# Design review: a nanobody against a DUF3019 protein

The target is a DUF3019 domain-containing protein from Gammaproteobacteria.

Target sequence: MKNKYQFIFSIFLLSILQASIAAGQDHKGSITLSLKPKECVVFKEGDKCYASVKVKWSASESNAICLFRNPGGVKLECWSGVSDGRFSEDLVMEEPVDYYLANAGDSEILIKQTLTLSWVYEKSSRPEQTWRIF

Starting nanobody, numbered sequentially rather than by an antibody scheme: QVQLVESGGGSVQAGGSLRLSCAASGYTDQITSIAWFRQAPGKGDERVAVIIIGIGDTNYADSVKGRFTISQDNAKNTVYLQMNSLKPEDTALYYCASISYDDDGPVRINWGQGTQVTVSS

In silico complex, binder last:
């Protein structure tokens, strides 16, 4: 009879607290960017669209950030030492416009929102009911 | 809710002139643009002219450029279509439409019922 293997294995039950990120976003999940309006509407494709745009942002931390507009990468406004901000402009647009926030230091894009461009399609030979476009 | 009422339609001989009116009521401060459309017998709808209320920019269909002029009188909440050098091809139901935005940004489109224009040769 050969009992070669008598090992006392000390089983350390490591209670691994799963550092699962279940509720919190620890990257950019606490930043918001909103546009009013979200959509610029024209009657006919090819018409220029005028928008009085209001931009609002908020963040859980205060950072040095800048607001930009595409196309063109136009720098609109920068903030430091604050956790929210507002900007407004009048815009004449012929294509969709992106607004985005980026870190002032490394230019990392944090969040983007698009002001879309849409037009009313003719669907009949008669005036249609009032629509809502969201 | 914006309401639009057209007037000024009628019959005219070719080469003549008419002025259409589009009277707006309701939440007129929310209106950003007004357009004139027309529907001729057996044809689809055509956007004839548009005005952007805030800045006054205009655009026209190629078929009416140089003959038609859109204008506004904000004191009366009224948009006009001056139609000169009328042709039989301009015979149509003319109606206006508005684009407006609520405070939270929903888009609302309203249509008038229209006024008939008849151009005889």
């Amino acid at each position: 009879m050969k009992n070669k293997y008598q090992f006392i294995f000390s089983i350390f039950l490591l209670s691994i607290l799963q550092a699962s990120i279940a509720a919190g976003q620890d990257h950019k999940g606490s930043i918001t960017l909103s546009l009013k309006p979200k959509e610029c509407v024209v009657f006919k494709e090819g018409d220029k669209c005028y928008a009085s745009v209001k931009v609002k942002w908020s963040a859980s931390e205060s950072n040095a950030i800048c607001l930009f507009r595409n196309p063109g990468g136009v720098k609109l406004e920068c903030w430091s030492g604050v956790s929210d901000g507002r900007f407004s402009e009048d815009l004449v647009m012929e294509e969709p416009v992106d607004y985005y926030l980026a870190n002032a230091g490394d230019s990392e894009i944090l969040i983007k929102q698009t002001l879309t461009l849409s037009w009313v399609y003719e669907k009949s030979s008669r005036p249609e009911q009032t629509w809502r476009i969201f | 809710q914006v309401q639009l009422v057209e007037s000024g339609g009628g019959s005219v001989q070719a080469g003549g002139s008419l002025r259409l009116s589009c009277a707006a009521s309701g939440y007129t401060d929310q209106i950003t643009s007004i357009a004139w459309f027309r529907q001729a017998p057996g044809k689809g709808d055509e956007r004839v002219a548009v005005i952007i209320i805030g800045i006054g920019d205009t655009n026209y269909a190629d078929s009416v450029k140089g003959r038609f002029t859109i204008s506004q009188d904000n004191a009366k909440n009224t948009v006009y279509l001056q139609m000169n050098s009328l042709k039989p091809e301009d015979t149509a139901l003319y109606y206006c439409a508005s684009i407006s935005y609520d405070d939270d940004g929903p888009v609302r489109i309203n249509w008038g019922q229209g006024t008939q224009v008849t151009v005889s040769s």

All structures and outcomes here are computed predictions, untested by experiment.

## The hydrophobic strand and its flanks

Trial 1 makes Ile55Gln, Ile99Met and Pro106Trp in the starting nanobody, the current lead. The original residues rest on target Tyr50, the Val41-Val42-Phe43 stretch and Phe134, respectively. Predicted binding resembles the lead's, so nothing is kept. In a shifted pose, binder Met99 holds the same stretch, while Gln55 grazes target Val92 and Trp106 meets target Arg132. Flexible, nonpolar methionine appears tolerable at 99.

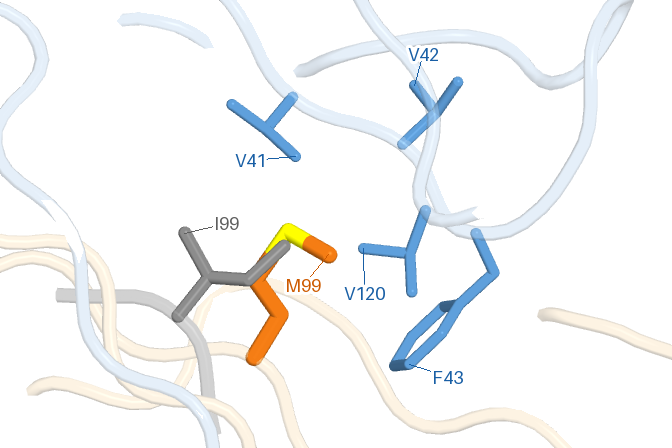
Ile99Met with target Val41, Val42, Phe43 and Val120, showing the old side chain in gray, the new in orange and target residues in blue. These views use one predicted model apiece and draw its polar contacts as dashes; only those that persist from model to model count as bonds in the text.

Trial 2 makes Ala35Val in CDR1, where alanine sits against target Phe43. The variant's modelled binding is far weaker than the current lead's. No reliable pose emerges, suggesting that there is no room for two more methyl groups.

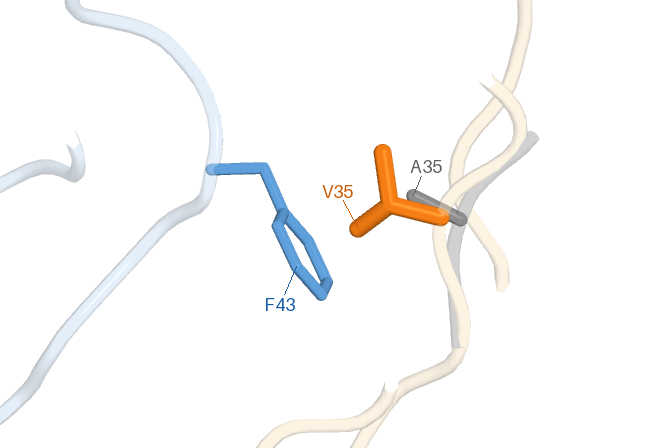
Ala35Val beside target Phe43, laid onto the earlier design's pose.

Trial 3 combines Ile52Leu and Gly54Pro in CDR2 with Val107Pro in CDR3. Binder Ile52 touches target Tyr50, Gly54 has no steady partner, and Val107 touches target Val41. Against the current lead, the computed outcome is positive, and all three replacements carry forward. The pose shifts, placing Leu52 on target Lys48, Pro54 on target Tyr50 and Pro107 on target Val41. The prolines may stiffen their loops while offering nonpolar surface, though no replacement is isolated.

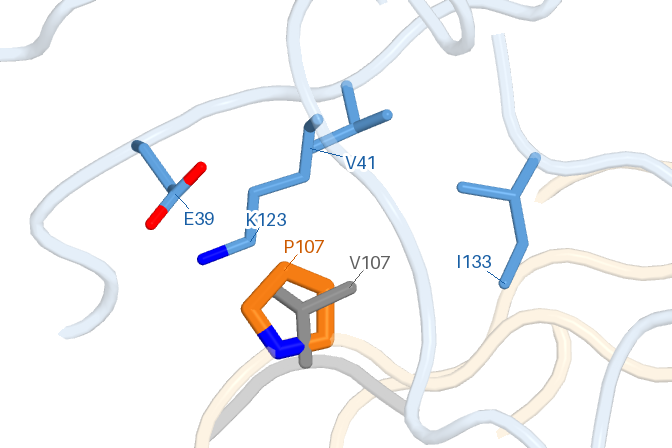
Val107Pro with target Glu39, Val41, Lys123 and Ile133.

## CDR1, CDR3 and the approach to target Phe43

Trial 4 makes Ser33Phe, Ser98Thr, Ile99Thr and Tyr101Pro. Both serines graze target Phe43, Ile99 covers target Val41 through Phe43, and Tyr101 rests on target Pro37 while hydrogen-bonding to the target Val41 backbone. Predicted binding trails the current lead's by a wide margin. The variant cannot be placed reliably. Losing the tyrosine's ring and hydroxyl, or adding polarity at 99, could each contribute.

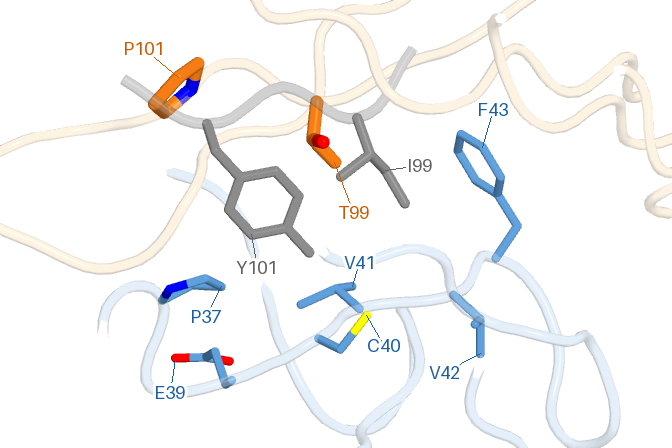
Ile99Thr and Tyr101Pro near target Pro37, Val41 and Phe43, laid onto the earlier design's pose.

Trial 5 makes Ile55Leu, Ser98Gly, Asp103Gln and Arg108Phe. Beforehand, Ile55 lies on target Tyr50, Ser98 brushes target Phe43, the Asp103 backbone hydrogen-bonds to target Lys36, and Arg108 lacks a steady partner. This variant's modelled binding is weaker than the current lead's. Binder Leu55 and Gly98 keep their partners, Gln103 loses its own, and target Arg132 gains contacts with binder Phe108, Asp102 and Pro106. Those gains may not repay the lost hydrogen bond or glycine's added flexibility.

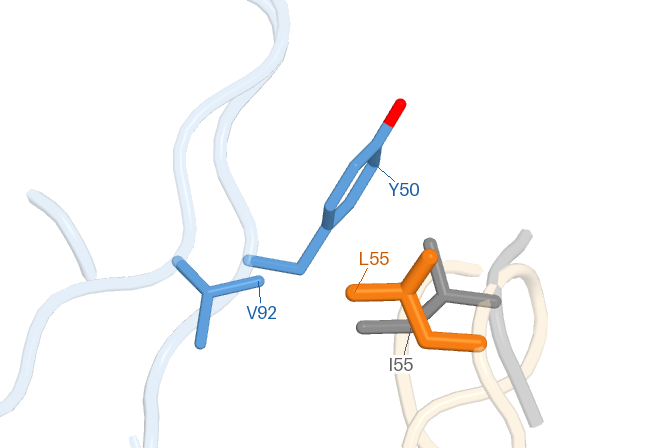
Ile55Leu with target Tyr50 and Val92.

Trial 6 makes only Ser33Asp, at a CDR1 serine that just reaches target Phe43. The computed comparison is positive for binding, and this becomes the current lead. Binder Asp33 now sits against that ring, while binder Val50 leaves it. Closer packing may help, but the contacts do not explain why a negative charge suits this spot.

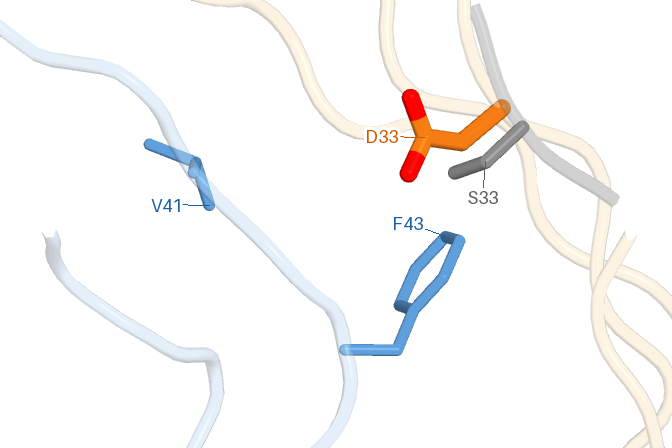
Ser33Asp with target Val41 and Phe43.

Trial 7 makes Ser98Ile, Ile99Phe and Tyr101Leu in CDR3, where the old residues together contact target Pro37 and Val41 through Phe43. Predicted binding falls far behind the current lead's, without a dependable pose. Leucine cannot supply tyrosine's side-chain hydrogen bond, and added bulk at 98 and 99 may crowd the strand.

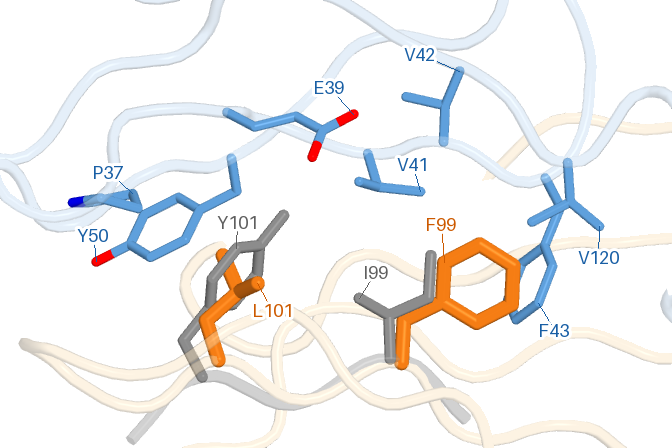
Tyr101Leu and Ile99Phe near target Pro37, Val41 and Phe43, laid onto the earlier design's pose.

Trial 8 makes Pro54Ile, Asp57Trp and Ala97Trp. The proline contacts target Tyr50, the aspartate grazes target Lys48, and the alanine lies against target Phe43. Here modelled binding is far weaker than the current lead's. The pose moves: Ile54 has no steady partner, Trp57 meets target Asp47, and Trp97 reaches target Val120. Binder Arg47 also loses its salt bridge to target Asp47. Tryptophan in an alanine-sized space may wedge the interface out of position.

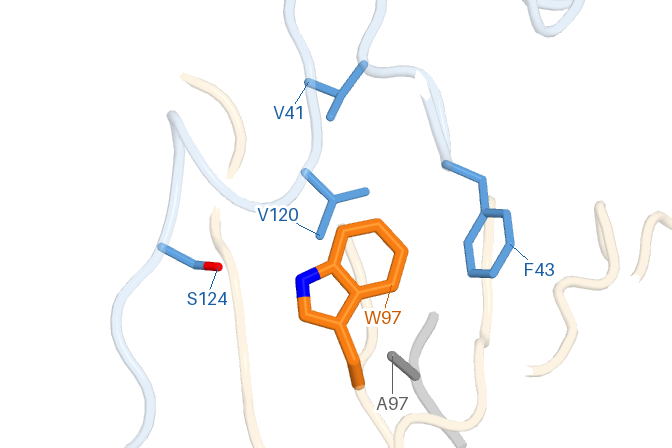
Ala97Trp with target Val41, Phe43, Val120 and Ser124.

## Around target Asp47, Lys48 and Tyr50

Trial 9 makes Thr32Ile, Pro54Asn and Tyr101Arg. The first two sites touch target Tyr50, and the third engages target Pro37 and the Val41 backbone. Against the current lead, the computed outcome is strongly negative. In a shifted pose, binder Ile32 and Asn54 still touch target Tyr50, but binder Ile55 slides off it to target Val92. Arg101 hydrogen-bonds to the backbone of target Glu39 instead, so the loops may be sitting out of register.

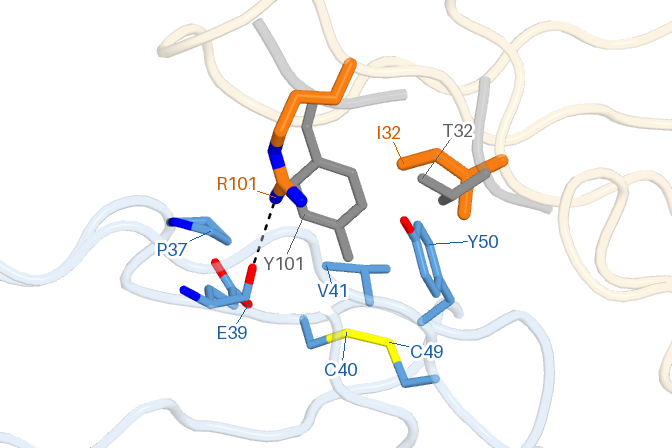
Tyr101Arg and Thr32Ile with target Pro37, Glu39, Val41 and Tyr50.

Trial 10 makes Thr32Pro and Ile55Tyr, both at contacts with target Tyr50, and Pro107Ile, at a contact with target Val41. Predicted binding lags far behind the current lead's. No trustworthy pose results, so the cause is uncertain, though adding one proline and removing another could reshape two loops.

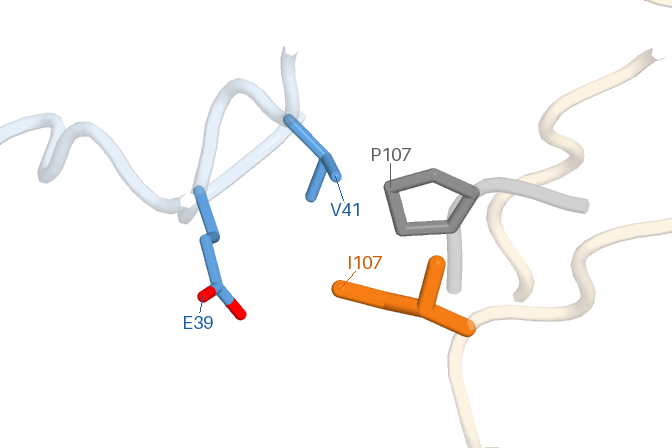
Pro107Ile with target Glu39 and Val41.

Trial 11 makes Thr32Leu alone, where threonine rests on target Tyr50. Its modelled binding is far weaker than the current lead's. Leucine touches the same ring, so the contacts leave the loss unexplained. Threonine's compact size or hydroxyl may matter, which would also fit the isoleucine and proline variants.

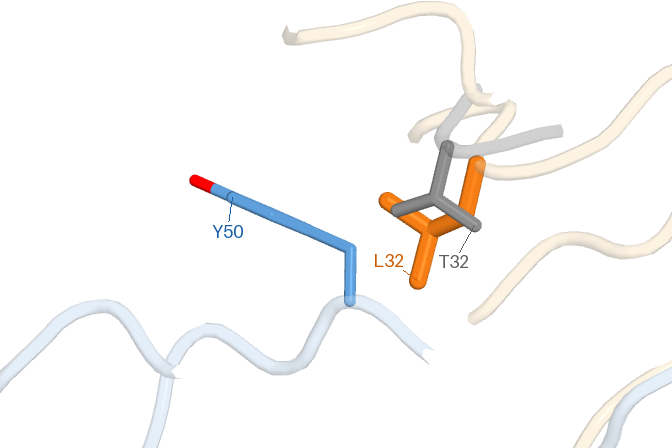
Thr32Leu beside target Tyr50.

Trial 12 makes Asp57Glu in CDR2, where aspartate scarcely reaches target Lys48. The computed outcome is flat, and the current lead stays. As the pose shifts, the longer glutamate lies along that lysine and forms a salt bridge. The cost of desolvating and ordering two flexible, charged side chains may cancel the attraction.

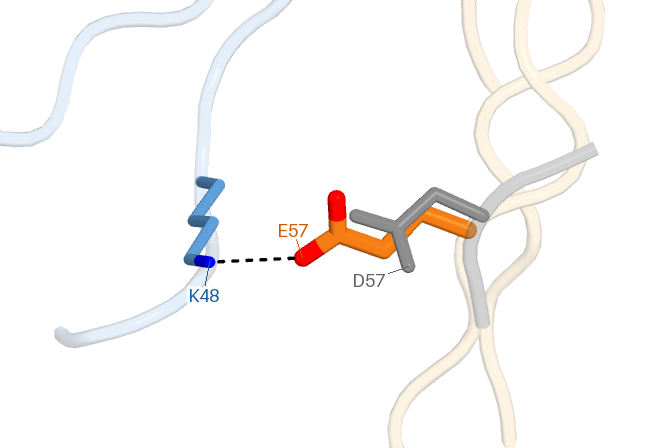
Asp57Glu beside target Lys48.

Trial 13 makes Leu52Phe, Asn59Asp, Ile99His and Asp103Trp. Binder Leu52 contacts target Lys48, Asn59 hydrogen-bonds to target Asp47, Ile99 covers target Val41 through Phe43, and Asp103 brushes target Lys36. Predicted binding falls far short of the current lead's, with no reliable pose. Plausibly, Asp59 repels target Asp47 and polar histidine suits the hydrophobic stretch poorly, but the effects cannot be separated.

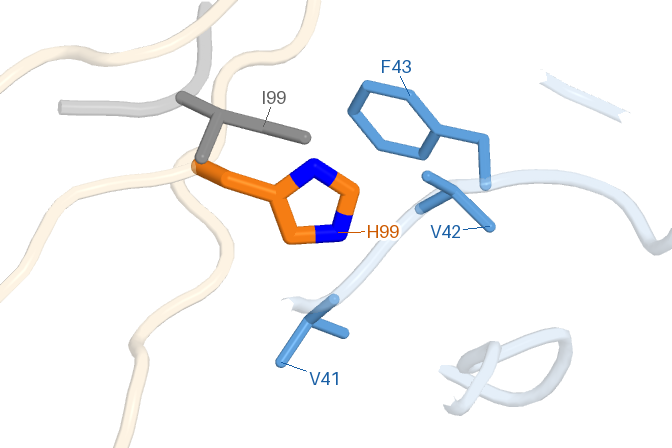
Ile99His with target Val41, Val42 and Phe43.

Trial 14 makes Leu52Ile, Asp57Glu, Asp104Thr and Pro106Glu. Binder Leu52 and, lightly, Asp57 touch target Lys48, Asp104 forms a salt bridge with target Lys36, and Pro106 has no steady partner. The variant's modelled binding is stronger, and it becomes the current lead. In a shifted pose, the restored Ile52 spans target Lys48 and Tyr50, and Glu57 pairs with that lysine. Thr104 only grazes target Lys36, and Glu106 remains unengaged. Since Asp57Glu alone is neutral, the gain probably needs another replacement, perhaps isoleucine with its broader packing.

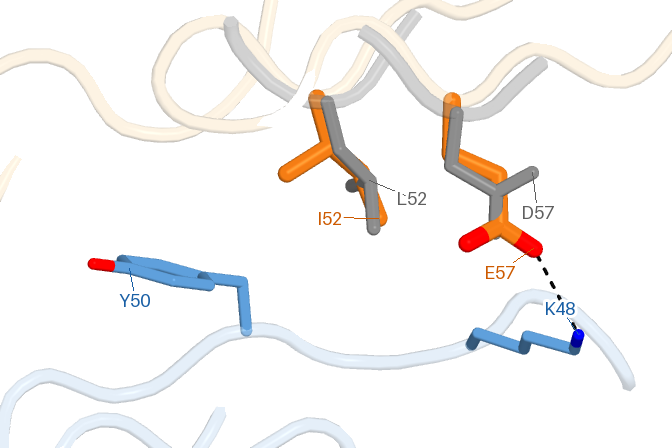
Leu52Ile and Asp57Glu with target Lys48 and Tyr50.

## CDR3 beside target Val120 and Val41

Trial 15 makes Ile109Leu, where isoleucine lies against target Val120. The computed comparison with the current lead is flat, and the replacement is dropped. Leucine keeps the contact, suggesting that branching matters little here.

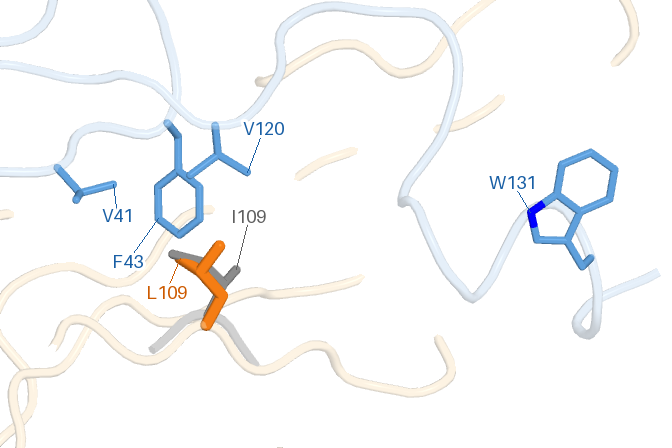
Ile109Leu with target Val41, Phe43, Val120 and Trp131.

Trial 16 makes Ile109Thr at the same contact with target Val120. Predicted binding resembles the current lead's, so isoleucine stays. Threonine still reaches the valine, and binder Trp111 gains a contact with target Phe43. The site seems permissive, perhaps because neighbors can adjust.

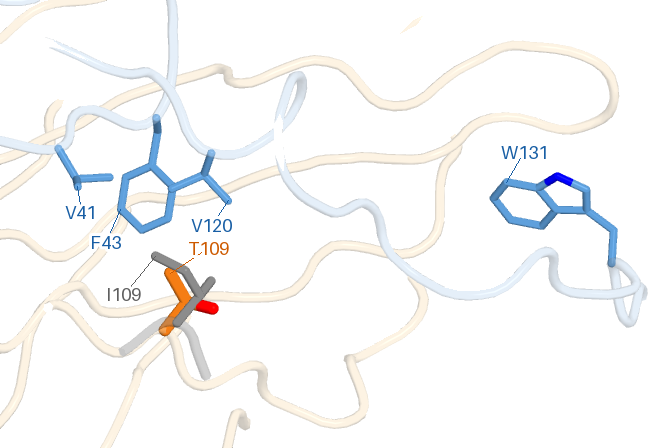
Ile109Thr with target Val41, Phe43, Val120 and Trp131.

Trial 17 makes Thr32Ile, Glu57Phe, Ile99Leu and Pro107Thr. The old residues engage target Tyr50, Lys48, Val41 through Phe43, and Val41, respectively. This variant's modelled binding is weaker than the current lead's. Ile32 stays on target Tyr50, Phe57 touches target Lys48 without a salt bridge, and Leu99 loses target Val42. Thr107 keeps target Val41 and adds a hydrogen bond to target Glu39, apparently too little to offset the other changes.

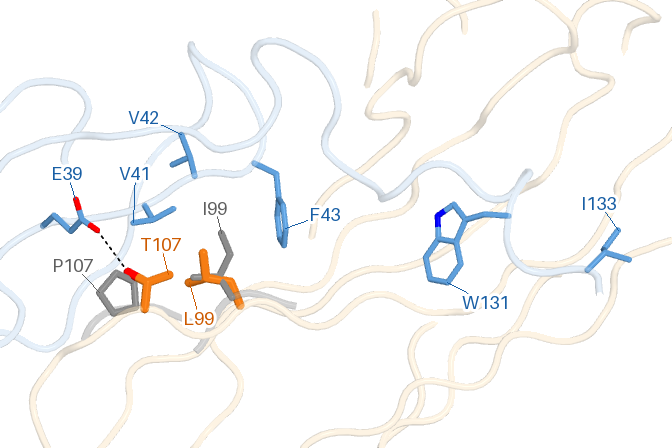
Ile99Leu and Pro107Thr with target Glu39, Val41, Val42 and Phe43.

## The whole interface

The best design comes from trial 14 and is predicted to bind far better than the start, with a confidently modelled interface. It carries Ser33Asp, Gly54Pro, Asp57Glu, Asp104Thr, Pro106Glu and Val107Pro.

Final nanobody: QVQLVESGGGSVQAGGSLRLSCAASGYTDQITDIAWFRQAPGKGDERVAVIIIPIGETNYADSVKGRFTISQDNAKNTVYLQMNSLKPEDTALYYCASISYDDTGEPRINWGQGTQVTVSS

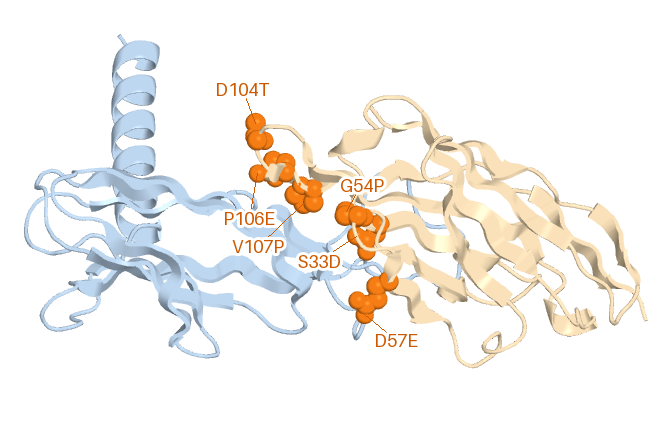
The final complex, with the target pale blue, the binder pale orange and side chains that differ from the start as orange spheres.

The predictions favor a close fit around target Phe43, with small binder residues Ala35 and Ala97, aromatic Phe37, and a nonpolar chain such as Ile99 spanning target Val41 through Phe43. They favor binder Tyr101 for reaching both target Pro37 and the strand backbone, with Pro107 on target Val41. Binder Asp33 is the only gain shown in isolation, although its packing on target Phe43 is not among the final contacts.

Around target Tyr50, the preferred binder residues are compact Thr32 and nonpolar Ile52, Pro54 and Ile55. The adjacent charged loop takes complementary partners: binder Glu57 for target Lys48, and binder Arg47 and Asn59 for target Asp47. Binder position 109 accepts isoleucine, leucine or threonine.

The predictions argue most directly against enlarging binder Ala35 or Thr32. Combined trials also caution against bulk at 97, polar or aromatic residues at 99, an acid at 59 and replacing Tyr101. An added salt bridge or hydrophobic contact does not by itself ensure better predicted binding.